Mutating a minibinder against a Salinicoccus thioredoxin-family protein

The target was a thiol-disulfide isomerase, or thioredoxin, from Salinicoccus.

Target sequence: MDAIRTYNDYKEIIRSHDTVIIKFYADWCPDCSALNHFIRPIMEEYRYMDWYELNRDEIPTAADENDVTGIPGLLIFKKGRKTAHLHPLNAKSPGDVRKFLKENL

Starting minibinder sequence: GLSPEEKFARALVRYLRRRGRRAIRTLDELKRVMYREFGVTSYLKNEELARRYYRAFRRYARELAREHGSGEYAALLR

Predicted structure:
């Protein structure tokens, strides 16, 4: 999964893609590690989507603008705007993520 | 670089100040904030991890209180 490393890259990515999926995470988050393990087969199912990850502590402005307090968060952007947000309490299983993607892509 | 606990402590202080919340006074309060505000469930099941993060938060808040001479940071603990 490609990493977004600066706020400017984040803005360019959401502007330049019709639809993009961004995982917001933090290094201190054990629940983020769990998500990383079970999301891999799902990313393969959706391999034609643009997938990115963003460390919310390295780019806090992006997290603040999108109301990303909890982590991990899975966000869908369409035409530069957040259209869906999977909050961490709803991101605990592969089924949760599959349902989210089916309903919001 | 900073340890995961130190990164967490900084994130929590920033969150509390932004939200206008005053204190996390106990380990159980920390666990509830982590669950409800951050969606982190691992610390409910791992007491040692939760204690380590709680100690890091308290340490950082005390450092800020000393550095700024301000009751507002000490209030995060009380």
């Amino acid at each position: 999964m490609d990493a977004i490393r600066t706020y400017n890259d984040y803005k360019e990515i959401i502007r330049s893609h019709d639809t993009v999926i961004i995982k917001f995470y933090a290094d201190w988050c054990p629940d983020c590690s769990a998500l990383n393990h079970f999301i891999r087969p799902i990313m393969e199912e959706y391999r034609y989507m643009d997938w990115y990850e963003l460390n919310r502590d390295e780019i806090p402005t992006a997290a603040d603008e999108n109301d990303v307090t909890g982590i991990p968060g899975l966000l869908i952007f369409k035409k530069g705007r957040k259209t869906a947000h999977l909050h961490p309490l709803n991101a605990k299983s592969p089924g949760d993520v599959r349902k989210f993607l089916k309903e919001n892509l | 670089g900073l340890s995961p606990e130190e990164k967490f402590a900084r994130a929590l202080v920033r969150y509390l100040r932004r939200r206008g919340r005053r204190a996390i006074r106990t380990l159980d309060e920390l666990k509830r904030v982590m669950y409800r505000e951050f969606g982190v469930t691992s610390y409910l099941k791992n007491e040692e991890l939760a204690r380590r993060y709680y100690r890091a938060f308290r340490r950082y808040a005390r450092e800020l209180a000393r550095e700024h001479g301000s009751g507002e940071y000490a209030a995060l603990l009380r």

All structures and binding outcomes described here were predicted by computation, and none was measured.

1. The first variant carried Glu37→Ala/Phe38→Arg in helix 2 of the binder. The starting design, which served as the reference, could not be placed reliably on the target, so neither original residue had assignable contacts. The variant was predicted to be a weaker binder than the reference. It also lacked a dependable position, leaving no contacts to explain the decline, and both mutations were discarded.

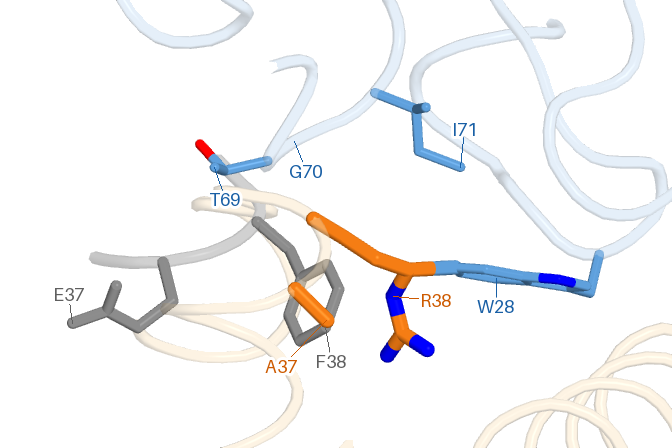
Glu37→Ala/Phe38→Arg with target Trp28, Thr69, Gly70 and Ile71; in the close-ups, old side chains are gray, new ones orange and target residues blue. The close-ups each come from a single predicted structure, whose polar contacts are dashed; some don't hold up in repeat predictions, and the text doesn't count them.

2. Glu37→Arg reversed the charge of the same helix 2 glutamate, whose partners were still undefined. Modelled binding was essentially unaffected. The arginine only grazed target Thr69 and Gly70, probably too lightly to anchor the binder. The starting design remained the reference.

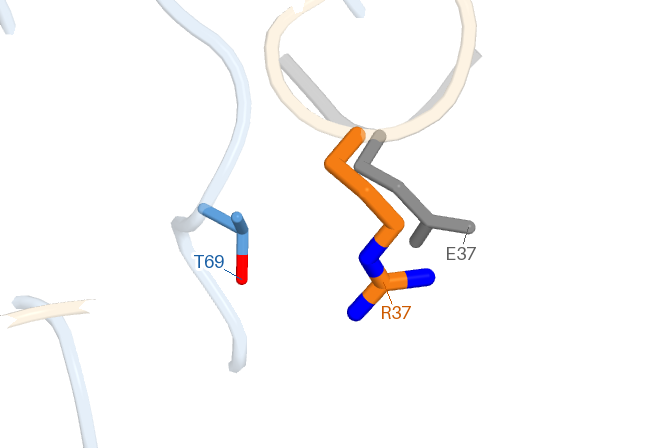
Glu37→Arg in the binder, shown with target Thr69.

3. Ala11→Phe/Val40→Ile enlarged two nonpolar residues, one in helix 1 and one in the loop after helix 2, neither with established contacts. Incorporating the pair greatly boosted predicted affinity. Phe11 and Ile40 both lay against target Trp28, and Ile40 also met target Asp31. Tryptophan offers a broad nonpolar face, and the larger side chains plausibly covered enough of it to settle the binder in one orientation, although their separate contributions were unknown. This variant became the reference.

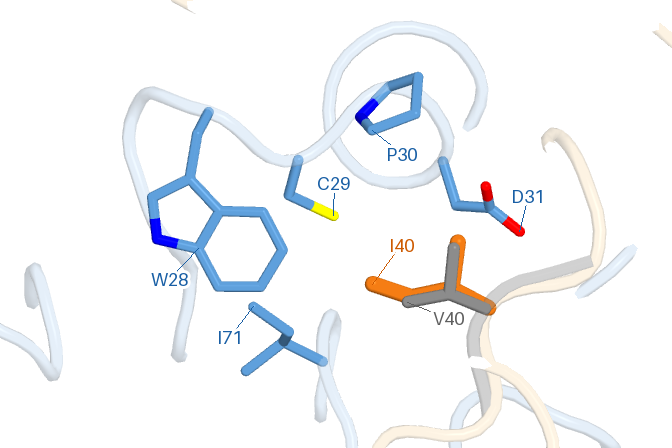
Val40→Ile with target Trp28, Cys29, Pro30, Asp31 and Ile71.

4. Phe11→Ile/Tyr35→Val replaced two aromatic residues of the binder: Phe11 had rested on target Trp28, and Tyr35, in helix 2, on target Leu89. This variant was computed to bind more weakly than the reference and was set aside. Ile11 still reached Trp28 and added target Asp57, while binder Ile40 gained target Pro30, but Val35 had no lasting contact. Valine was probably too short to reach Leu89, though the missing ring at position 11 may also have mattered.

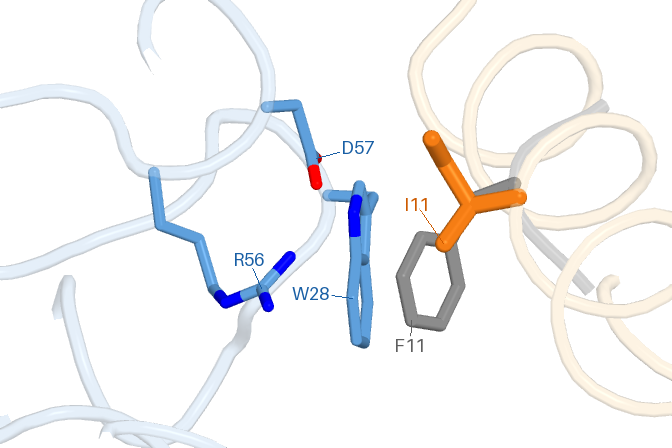
Phe11→Ile with target Trp28, Arg56 and Asp57.

5. Met34→Asp/Tyr43→Val altered a helix 2 methionine that touched target Trp28 and a loop tyrosine that touched target Pro30. Predicted binding suffered severely, and the pair was rejected. The binder no longer adopted a reliable position on the target. A carboxylate is costly to strip of water beside a nonpolar ring, which made Asp34 a plausible cause, but its effect was not separated from that of Val43.

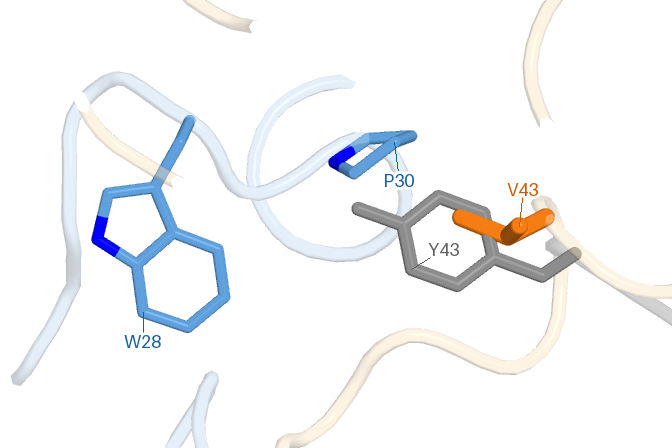
Tyr43→Val with target Trp28 and Pro30.

6. Glu37→Asp shortened a helix 2 side chain that only brushed target Thr69 and Gly70. The mutation did not appreciably alter expected affinity. Aspartate made the same faint contacts, suggesting that an acidic group of either length found little to engage on this target loop. The reference kept Glu37.

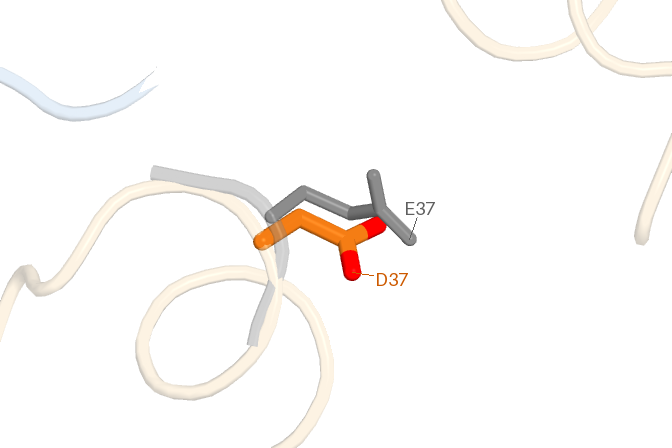
Glu37→Asp, with no target residue near enough to be drawn.

7. Pro4→Glu/Phe11→Val changed two helix 1 residues facing target Trp28, which the proline skimmed and the phenylalanine pressed against. The resulting variant was a weaker binder in the prediction and was not retained. Glu4 and Val11 both contacted Trp28, while binder Lys7 lost its contact with that ring. A small branched side chain may have covered the tryptophan less well than phenylalanine, although Glu4 could have shared the responsibility.

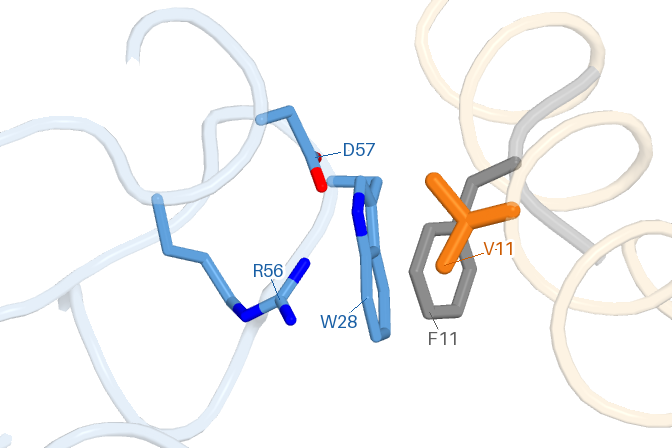
Phe11→Val with target Trp28, Arg56 and Asp57.

8. Phe11→Thr/Thr41→Glu combined a change at the same phenylalanine with one in the binder loop. There, Thr41 had hydrogen-bonded to target Asp31 through both backbone and side chain, and had bonded to and leaned on target Lys92. Computed binding suffered, so the reference stood. Glu41 kept the backbone bond and formed a salt bridge with Lys92, while Thr11 touched target Trp28 and hydrogen-bonded to target Asp57. Binder Pro4, Arg14 and Tyr15 gained contacts with target Trp28, Asp64 and Thr69, respectively. However, binder Lys7 left Trp28, Ile40 left Asp31, and Ser42 lost its backbone bond to Asp31. The gains apparently did not offset a disturbed loop, the missing aromatic ring, or both.

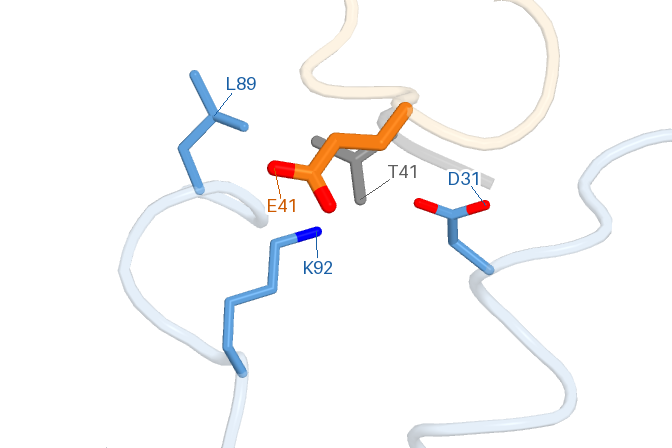
Thr41→Glu with target Asp31, Leu89 and Lys92.

9. Leu49→Phe/Tyr53→Ile lay in helix 3, where Leu49 had contacted target Pro30, and Tyr53 had rested on target Trp28 and hydrogen-bonded to its backbone. Introducing these mutations sharply reduced predicted affinity, and neither was kept. No trustworthy arrangement of the complex emerged. Isoleucine lacks tyrosine's reach and hydroxyl group, and phenylalanine may have crowded Pro30, so either mutation could have spoiled the fit.

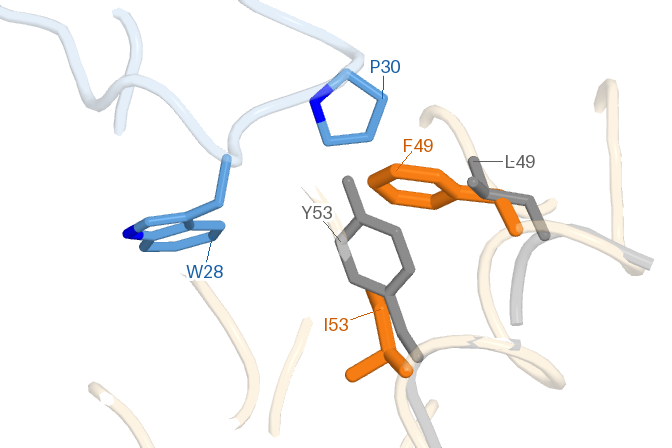
Leu49→Phe/Tyr53→Ile laid onto the earlier design's pose, with target Trp28 and Pro30.

10. Phe11→Met/Thr41→Lys again replaced the ring on target Trp28 and the threonine bonded to target Asp31 and Lys92. Relative to the reference, this variant was a weaker predicted binder, and it was dropped. Met11 stayed on Trp28. Lys41 kept the backbone bond to Asp31, formed a salt bridge with it, hydrogen-bonded to the backbone of target Pro88 and lay along target Leu89 and Lys92. Binder Phe38 and Ile40 also gained target Trp28 and Pro30, respectively. These contacts did not explain the decline, though ordering two flexible side chains may have carried a cost.

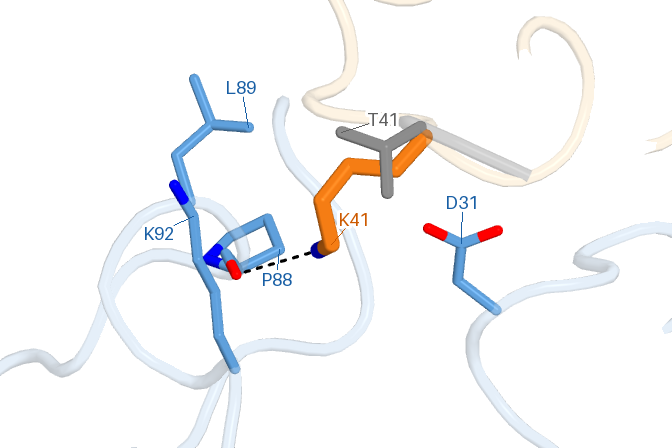
Thr41→Lys with target Asp31, Pro88, Leu89 and Lys92.

11. Phe38→Ile changed a helix 2 residue whose backbone was hydrogen-bonded to the backbone of target Ile71. Binding was about the same in the model, and the reference kept Phe38. Ile38 preserved the bond. Elsewhere, binder Pro4 gained contact with target Trp28 as Lys7 lost it, and binder Phe11 and Arg14 approached target Arg56, the latter bringing like charges together. Because the hydrogen bond involved only main-chain atoms, another bulky nonpolar residue could presumably support it equally well.

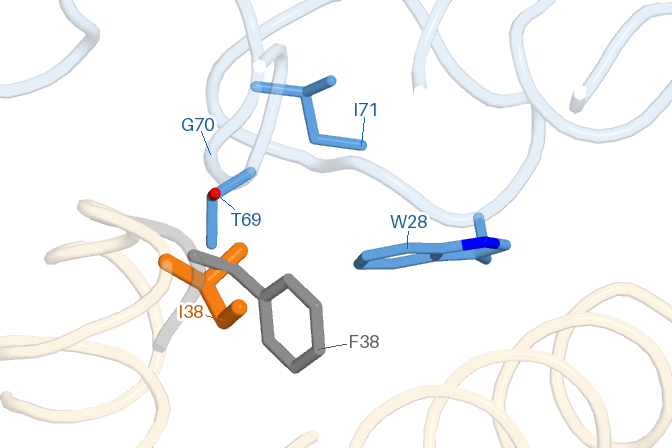
Phe38→Ile with target Trp28, Thr69, Gly70 and Ile71.

12. Tyr43→Pro/Glu63→Arg replaced the loop tyrosine on target Pro30 and a helix 3 glutamate with no persistent target contact. Together the mutations raised predicted affinity, and the variant became the reference. Neither new residue engaged the target consistently, but the surrounding packing shifted. Binder Ile40 and Tyr53 settled on Pro30, and binder Phe38 packed against target Trp28 while Met34 and Tyr53 ceased to. Proline may have stiffened the loop in a useful shape, although a contribution from Arg63 could not be excluded.

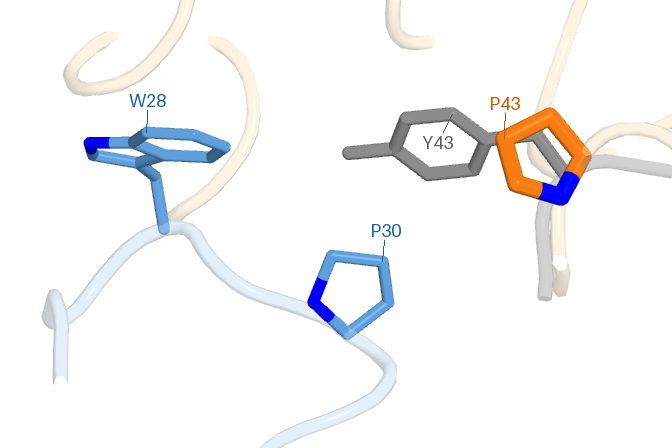
Tyr43→Pro with target Trp28 and Pro30.

13. Val33→Phe/Gly69→Pro affected helix 2 and a loop after helix 3, at binder positions with no regular target partner. The variant was predicted to be a stronger binder than the reference and took its place. The new residues likewise stayed off the interface. Binder Phe11 gained target Asp57, Lys7 left target Trp28, and Arg18 no longer sat near the similarly charged target Arg56. Reduced repulsion or a firmer binder fold might have helped, but direct contacts of the mutated residues offered no explanation.

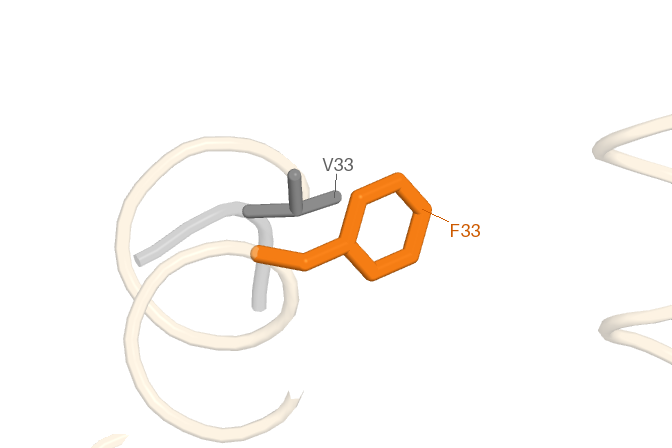
Val33→Phe, with no target residue near enough to be drawn.

14. Phe38→Gly/Ser42→Gly removed side chains from helix 2 and the following loop. Phe38 had contacted target Trp28 and Thr69 and shared a backbone bond with target Ile71. Ser42 had touched target Pro30 and bonded to target Asp31 through backbone and side chain. Modelled binding suffered greatly, and the pair was discarded. Gly38 merely skirted target Gly70, Ile71 and Pro88, and Gly42 scarcely reached Asp31. Helix 1 contacts shifted, and binder Tyr35 lost target Leu89. Even the backbone bonds disappeared, suggesting that glycine both removed packing and loosened the main chain.

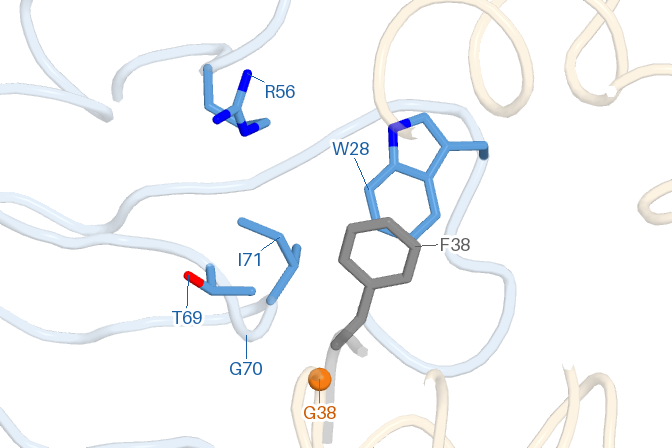
Phe38→Gly with target Trp28, Arg56, Thr69, Gly70 and Ile71.

15. Lys7→Leu replaced a helix 1 lysine that lay against target Asp27 and formed a salt bridge with it. Incorporating leucine left computed affinity about the same, and the reference was retained. Leu7 made only glancing contact with target Asp27 and Trp28, and binder Phe11 lost target Asp57. The salt bridge was probably worth little, as is common where water competes for charged groups.

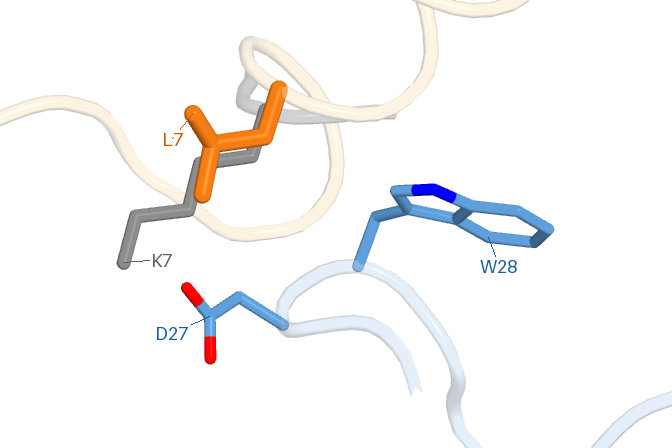
Lys7→Leu with target Asp27 and Trp28.

16. Phe8→Met/Val13→Ala also lay in helix 1, where Phe8 rested on target Trp28 and Val13 had no sustained target contact. This variant was expected to be a weaker binder and was not carried forward. Met8 still touched Trp28, now joined by binder Met34. A flexible methionine may have matched the flat tryptophan less well than a ring did, or Ala13 may have weakened the binder's own packing.

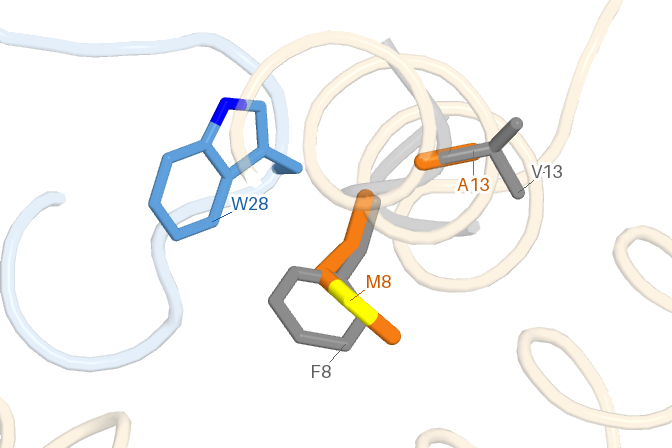
Phe8→Met/Val13→Ala with target Trp28.

17. Glu37→Arg was made again, now in a reference whose helix 2 glutamate lightly touched target Thr69 and Gly70. Predicted binding improved, and the mutation was kept. Arg37 hydrogen-bonded to the backbone of Thr69, despite lying near the positive charge of target Arg56. Binder Phe38 shifted its packing from Thr69 to target Ile71, Met34 gained target Pro30, and Lys7 lost its salt bridge to target Asp27. Arginine can donate a hydrogen bond to a backbone carbonyl, which a carboxylate cannot. Since the same mutation was neutral in variant 2, its benefit probably depended on the intervening mutations having positioned the binder.

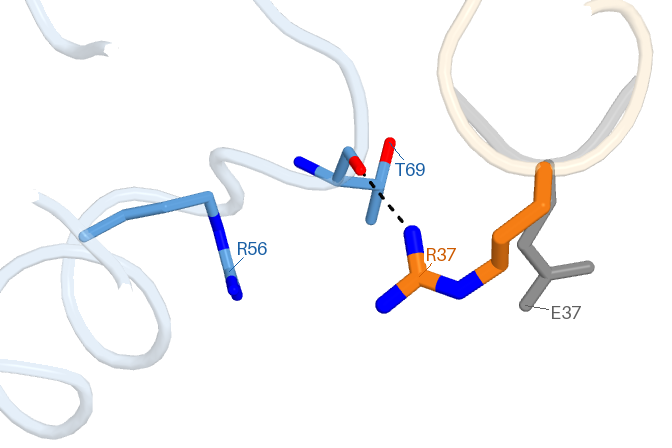
Glu37→Arg with target Arg56 and Thr69.

Variant 17 was the best design overall. It carried Ala11→Phe/Val33→Phe/Glu37→Arg/Val40→Ile/Tyr43→Pro/Glu63→Arg/Gly69→Pro, had a confidently modelled interface, and was predicted to bind far better than the starting design.

Final sequence: GLSPEEKFARFLVRYLRRRGRRAIRTLDELKRFMYRRFGITSPLKNEELARRYYRAFRRYARRLAREHPSGEYAALLR

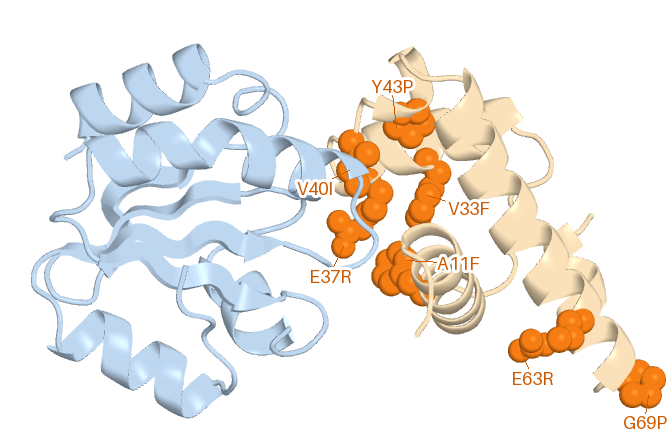
The final complex, with the target pale blue, the binder pale orange and side chains that differ from the start as orange spheres.

Overall, the predictions favored a binder that covered target Trp28 and Pro30 with large, mostly nonpolar side chains. Binder Phe8, Phe11, Phe38 and Ile40 surrounded the tryptophan, while Met34, Ile40, Leu49 and Tyr53 met the proline, and Tyr35 covered target Leu89. Isoleucine served about as well as phenylalanine at position 38 when tried. The favored polar contacts came from small hydroxyl residues, binder Thr41 and Ser42, at target Asp31, and from the backbone of binder Gly39 at target Lys92. Binder Arg37, the backbone of Phe38 and Tyr53 bonded to the target backbone at Thr69, Ile71 and Trp28, respectively. Prolines at binder loop positions 43 and 69 accompanied predicted gains without steadily touching the target.

The predictions disfavored variants that removed the binder's rings at positions 8, 11, 35 or 53, placed a charge at 34 or 41, enlarged Leu49, or put glycine at 38 and 42. Each of those mutations came with a second one, so the warnings applied most securely to the pairs tested.